Q: The starting design is a 67-residue minibinder: SERDREIDEAVRRQEEMIDKYPGKMSMLDVLRKFQNEVPDANKVLVKNSRDPRVKRVKRRVQRVLSQ

Its target is a bacterial multi-ubiquitin domain-containing protein, possibly one domain of it: MSEHPKKFVTIIVEATAHEWPKDEITYAEVVTLEDPEFPQHPERVYSVTYERAHGNKSGVLSPGGSVKVKDGMVFYAKDTGES

Predicted complex (target, then binder):
Amino acid sequence: MSEHPKKFVTIIVEATAHEWPKDEITYAEVVTLEDPEFPQHPERVYSVTYERAHGNKSGVLSPGGSVKVKDGMVFYAKDTGES
Amino acid sequence: SERDREIDEAVRRQEEMIDKYPGKMSMLDVLRKFQNEVPDANKVLVKNSRDPRVKRVKRRVQRVLSQ
Repeated sequence: MSEHPKKFVTIIVEATAHEWPKDEITYAEVVTLEDPEFPQHPERVYSVTYERAHGNKSGVLSPGGSVKVKDGMVFYAKDTGES
Repeated sequence: SERDREIDEAVRRQEEMIDKYPGKMSMLDVLRKFQNEVPDANKVLVKNSRDPRVKRVKRRVQRVLSQ
């Protein structure tokens, strides 16, 4: 038995709210929240950016990267149209 | 079709939510309220995120609530 209760925060991905543990979120996780079929379509390329991170920072979340979440953090995940 | 009806209904509910609370609540509060009160509609919007109707309403929500 392993119990690791974590505080959950609400993040926004493309105008849709999601509950996420107060921890990190990866590029693949953000994209999958917006595009649930992404694990079956890894050829899809998304441009991921965020706002309202810690310190009210904005930035780019690169493939293979991660960022720490904050309540009300806003992600933008846009399909670049490449296959 | 049943899918088209589900998508249209989910879009309509999200538009109603943002129209109901103009300038009174933050984007986080409105979207959190939407997820809590209409979770099935929220799931349809996520499942169909590549549908042009869903993309359009998301763009409108971001425009209206980011002010």

How does the binder sit?

A: Its second helix lies against target T10, I12, A15 and A17, its third against target T16 and H18, and its fourth against target E14, A15 and Y76. A loop reaches the target's acidic E34, D35 and D79. All structures and verdicts here come from computation, not measurement. Each mutant is compared with the incumbent, the best design so far.

Q: What does R50K do?

A: Loop residue R50 forms salt bridges with target D35 and D79, hydrogen-bonds to Y46 and lies against the like-charged R44. The mutation is predicted to be neutral and is not kept. Lysine retains only the bridge to target D79, suggesting the rest adds little overall.

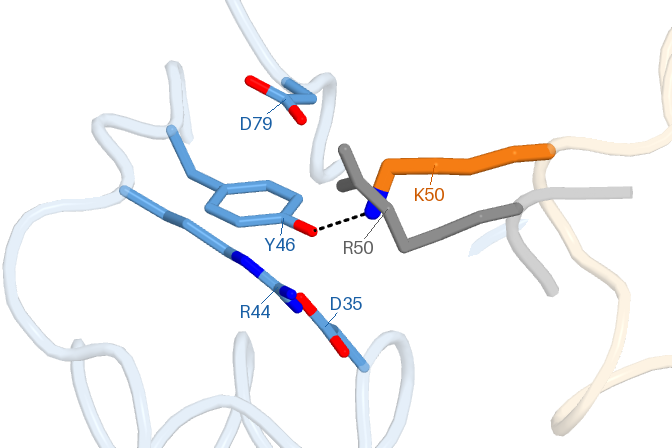
R50K near target D35, R44, Y46 and D79, with the old side chain gray, the new one orange and target residues blue. These views use one predicted model apiece and draw its polar contacts as dashes; the description keeps to bonds found in a majority of the models.

Q: And S49K, next door?

A: S49 touches target E34 and hydrogen-bonds to its backbone. Lysine is predicted to be tolerated, leaving the incumbent in place. It forms a salt bridge with target E34, perhaps just offsetting the lost hydrogen bond.

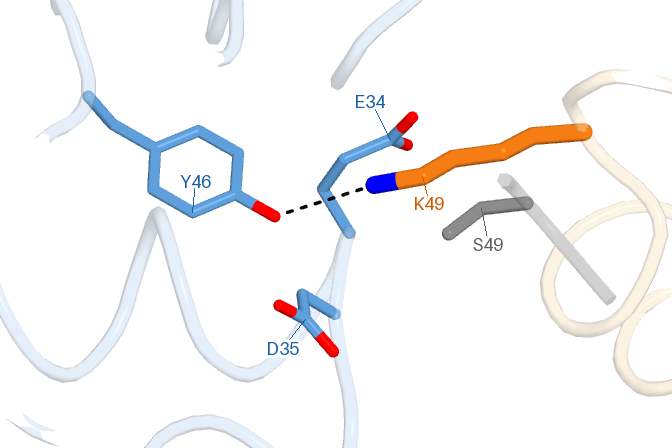
S49K beside target E34, D35 and Y46.

Q: What about L31W with S49N?

A: L31, in the second helix, rests on target I12 and A15, while S49 meets target E34. The pair is predicted to be severely damaging and is discarded. No reliable placement emerges. Tryptophan may be too bulky here, but neither mutation is tested alone.

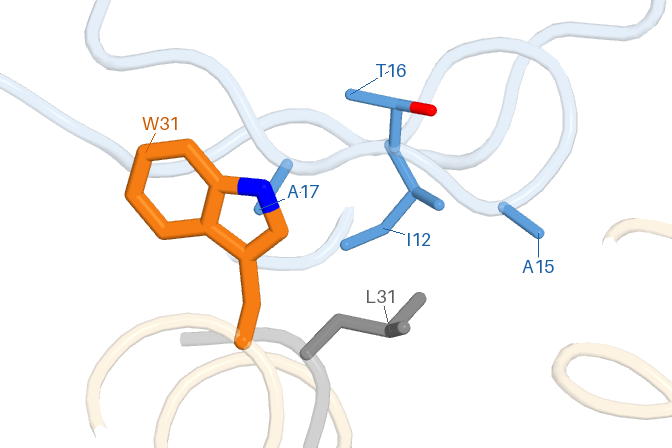
L31W with target I12, A15, T16 and A17.

Q: How does K58G fare?

A: K58, in the fourth helix, lies across target E14 and A15 and pairs with E34's charge. The mutant comes out behind in the prediction, so lysine stays. Its position on the target is uncertain. Glycine removes the side chain and may also loosen the helix.

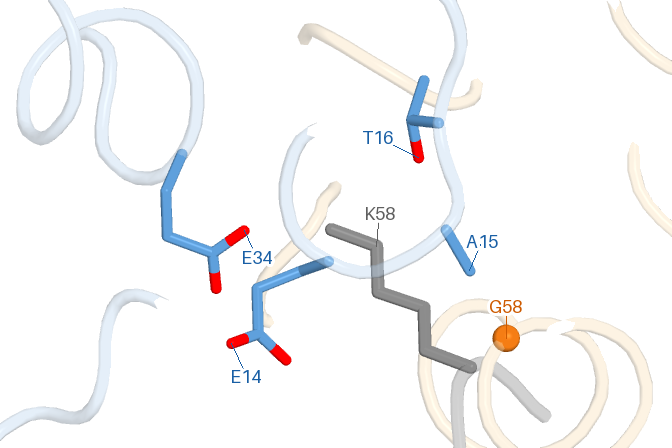
K58G near target E14, A15, T16 and E34.

Q: What happens with Q62K?

A: Q62, a turn further along, touches target Y76. The mutation is predicted to be harmless but is not adopted. Lysine forms a salt bridge with target E14 instead, apparently an even trade.

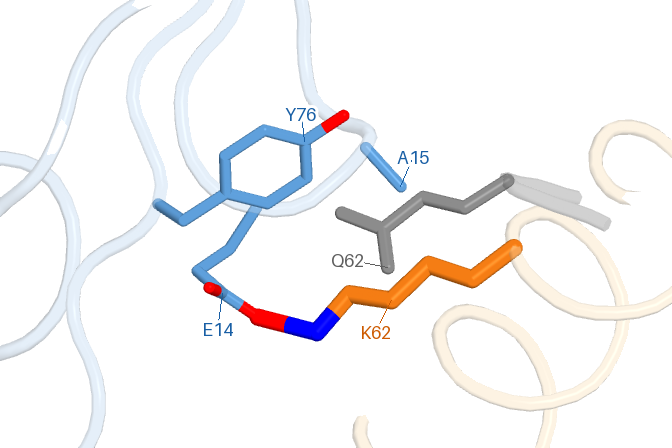
Q62K with target E14, A15 and Y76.

Q: And N42F?

A: N42, in the third helix, only grazes target T16 and A17. Phenylalanine is predicted to be neutral, and the incumbent stands. The ring settles on target T16 as binder V46 loses that contact, so the effects may cancel.

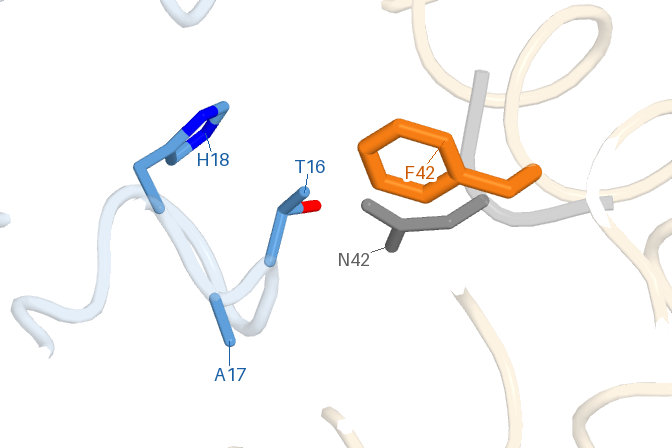
N42F beside target T16, A17 and H18.

Q: What about combining R32M and R50F?

A: R32, in the second helix, hydrogen-bonds to target T10 and forms a salt bridge with D71; R50 pairs with target D35 and D79. The combination is predicted to be tolerated and is not kept. The binder shifts, with methionine against target T10, D71 and G72 and phenylalanine making no lasting contact. New packing may compensate for the lost charge pairs.

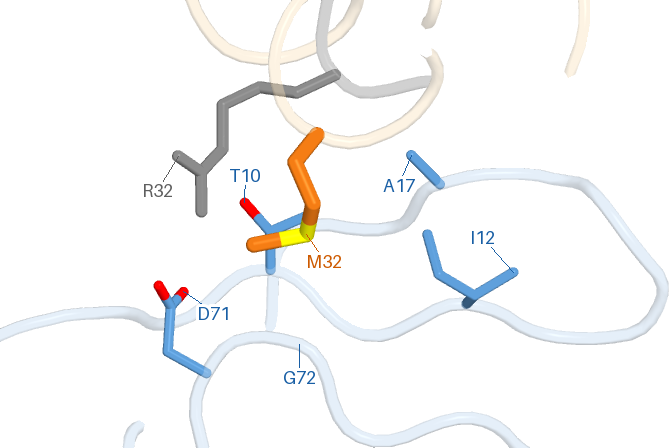
R32M among target T10, I12, D71 and G72.

Q: What does M27E change?

A: M27, in the second helix, has no consistent contact with the target. The mutant comes out level in the prediction, so methionine remains. Glutamate touches target I12 and forms a salt bridge with R52, which may only repay the cost of shedding water.

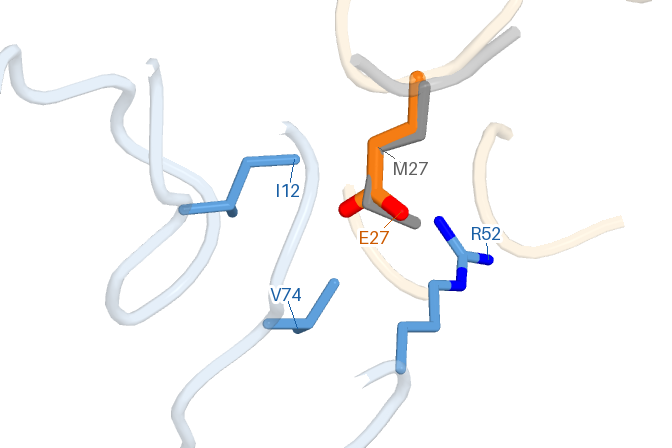
M27E near target I12, R52 and V74.

Q: And L31M?

A: L31 sits against target I12 and A15. Methionine is predicted to be harmless, without displacing the incumbent. It covers the same residues, suggesting that a flexible, similarly sized nonpolar chain serves equally well.

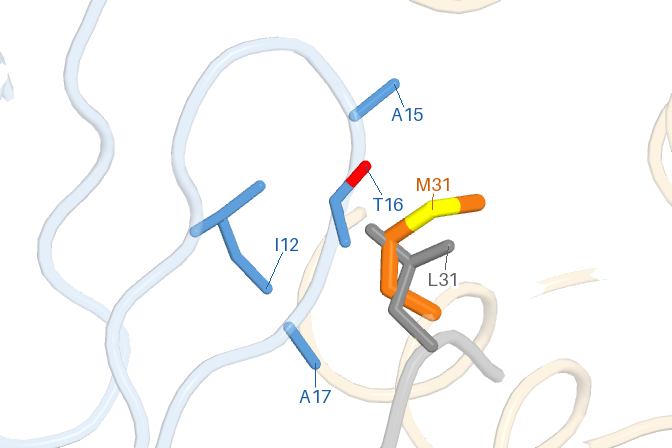
L31M beside target I12, A15, T16 and A17.

Q: How about Q35N?

A: Q35, in the second helix, leans on target A17. Shortening it is predicted to be neutral, and glutamine stays. Asparagine merely brushes target A17 and E19, so the original contact probably contributes little.

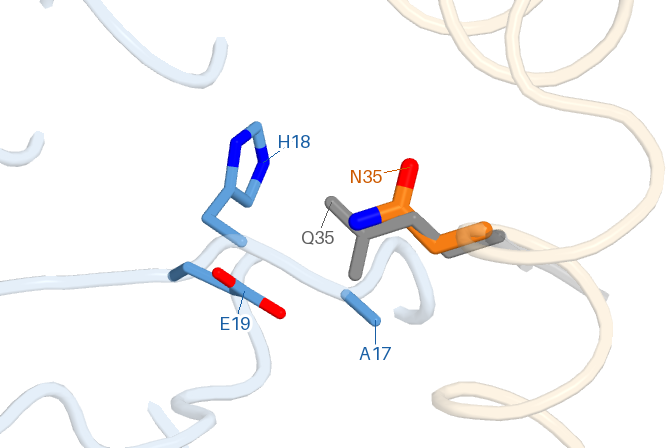
Q35N with target A17, H18 and E19.

Q: And Q35L?

A: This replaces the same glutamine on target A17. It is predicted to be beneficial, and the mutant becomes the incumbent. Leucine reaches both target A17 and H18, while binder N42 and K58 gain hydrogen bonds to the target backbone at A17 and E14, respectively. A nonpolar chain probably suits the alanine methyl and histidine ring better than an amide does.

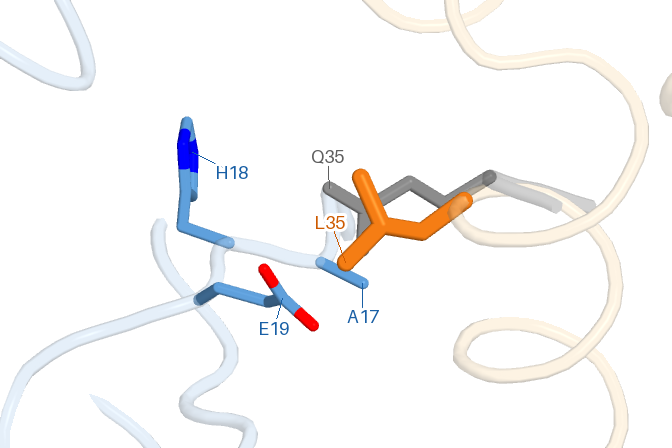
Q35L with target A17, H18 and E19.

Q: What does V46I do?

A: In the incumbent, V46 of the third helix contacts target T16 and H18. Isoleucine is computed to be favorable and is carried forward. It touches the same residues, while the binder's loop loses its bond to the target E34 backbone, its bridge to D35 and its like-charge approach to R44. The extra carbon may fill space better, though the contacts do not settle this.

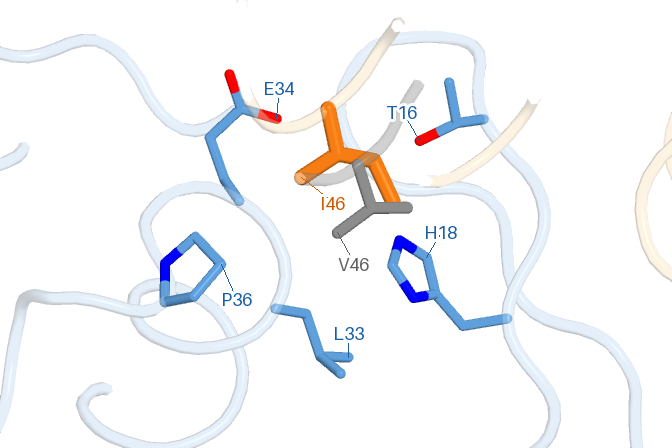
V46I among target T16, H18, L33, E34 and P36.

Q: What about V61I with Q62N?

A: Both fourth-helix residues now touch target A15, and Q62 also meets target Y76. The mutant comes out ahead in the prediction, and both mutations are kept. Isoleucine stays on target A15, while asparagine hardly reaches A15 or Y76. Snugger packing around the alanine is plausible, but neither mutation can be credited separately.

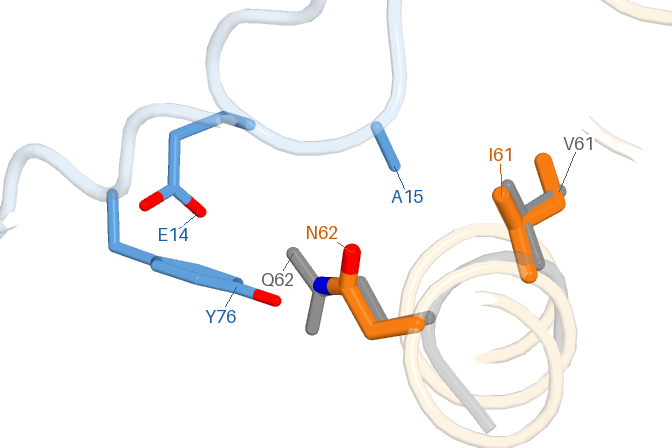
V61I and Q62N near target E14, A15 and Y76.

Q: How does L35K fare?

A: L35 covers target A17 and H18. Lysine is predicted to be harmful, so leucine stays. Contact with target A17 survives but that with H18 goes, supporting the idea that this patch prefers nonpolar cover.

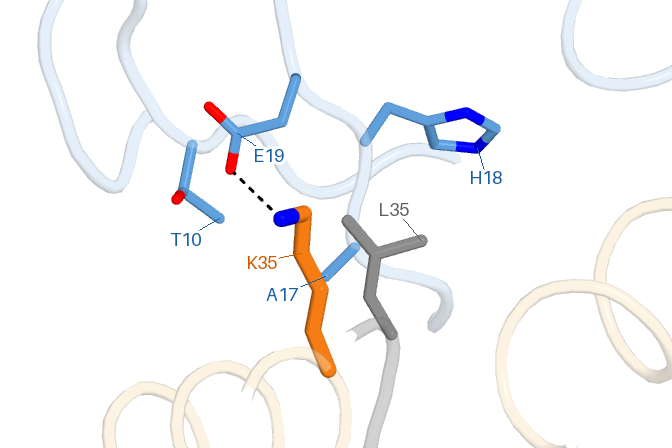
L35K beside target T10, A17, H18 and E19.

Q: And R32I together with K58G?

A: R32 engages target T10 and D71; K58 lies on target E14 and A15, hydrogen-bonding to the E14 backbone. The pair is computed to be strongly unfavorable and is dropped. The binder sits differently, with isoleucine on target S47 and glycine skimming target S62 and G65. Losing both sets of contacts probably undermines the original placement.

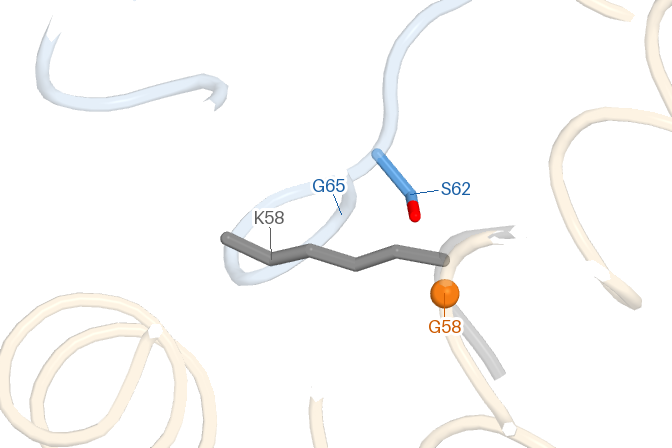
K58G near target S62 and G65, with the old binder overlaid on the new pose.

Q: What about P22L with N42Q?

A: P22, in the first helix, makes no persistent target contact, while N42 hydrogen-bonds to the backbone of target A17. The pair is predicted to be advantageous and joins the incumbent. Glutamine keeps that bond and adds contact with target T16, although binder I46 loses target H18. L22 still has no stable partner on the target. Glutamine's reach or an effect of leucine on the binder's fold could be responsible.

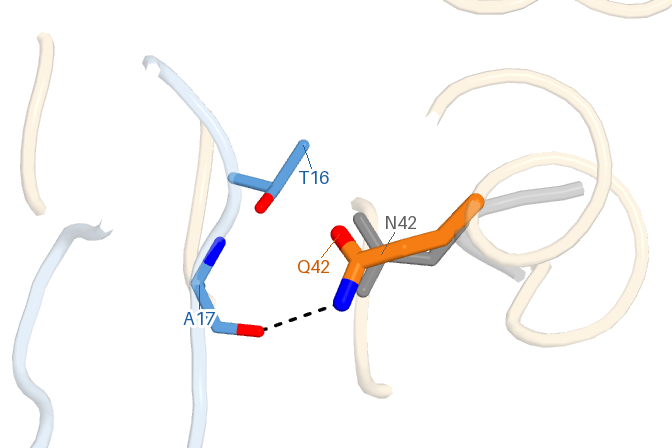
N42Q with target T16 and A17.

Q: What does R32I do alone?

A: R32 still has its hydrogen bond to target T10 and salt bridge with D71. Isoleucine is predicted to be deleterious, so arginine remains. The new residue touches only target T10. Since methionine reaches target D71 in the tolerated double mutant, length and flexibility may matter more than charge itself.

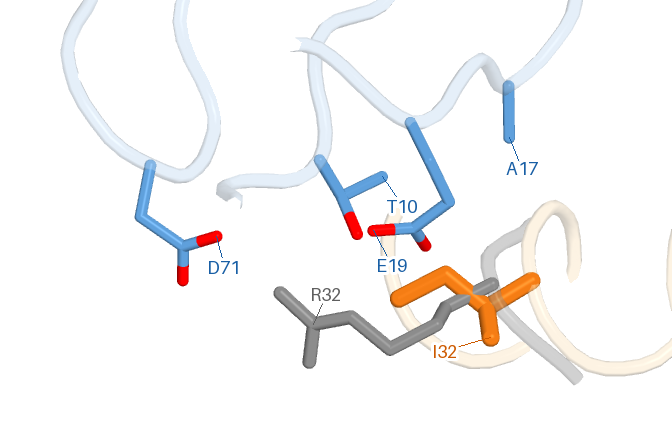
R32I near target T10, A17, E19 and D71.

Q: And L28F?

A: L28, in the second helix, nestles against target T10, I12 and G72. Phenylalanine is predicted to be tolerated but is not retained. It keeps those contacts and adds target D71, while binder S49 loses a hydrogen bond to target E34. The site seems to accept a ring without rewarding it.

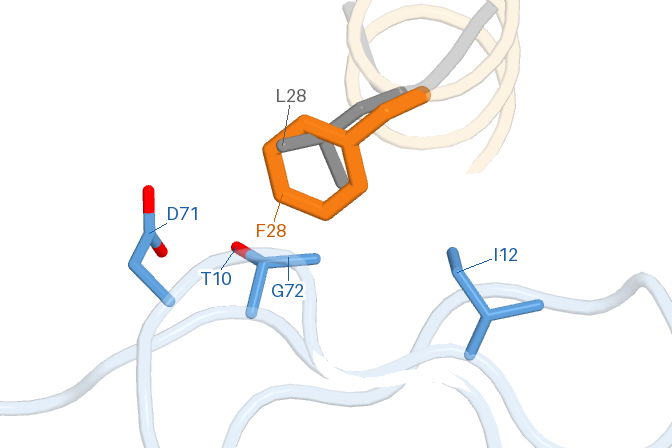
L28F among target T10, I12, D71 and G72.

Q: Which design is best overall?

A: The incumbent carrying P22L, Q35L, N42Q, V46I, V61I and Q62N comes out far ahead of the start in the prediction, with a confidently modelled interface: SERDREIDEAVRRQEEMIDKYLGKMSMLDVLRKFLNEVPDAQKVLIKNSRDPRVKRVKRRINRVLSQ

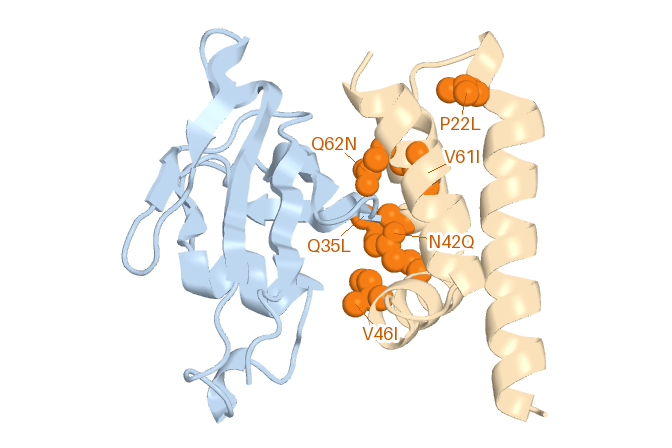
The final complex, with the target pale blue, the binder pale orange and side chains that differ from the start as orange spheres.

Q: What does this target want from a binder?

A: The predictions favor medium-sized nonpolar side chains along the target stretch from T10 to H18. Binder L28 and L31 cover target I12, L35 covers target A17 and H18, I46 meets target T16 and E34, and I61 rests on target A15. The evidence is clearest for L35 and I46, each introduced alone.

Around this core, they favor long side chains with polar ends: binder R32 reaching target T10 and D71, K58 bonding to the backbone of target E14, and possibly Q42 bonding to that of target A17. The binder's S49 and R50 meet target E34 and D79 but accept substitution, and new salt bridges from binder positions 27, 49 or 62 bring no predicted gain.

On the binder, the predictions argue against lysine at 35, isoleucine at 32, glycine at 58, and tryptophan at 31 combined with asparagine at 49.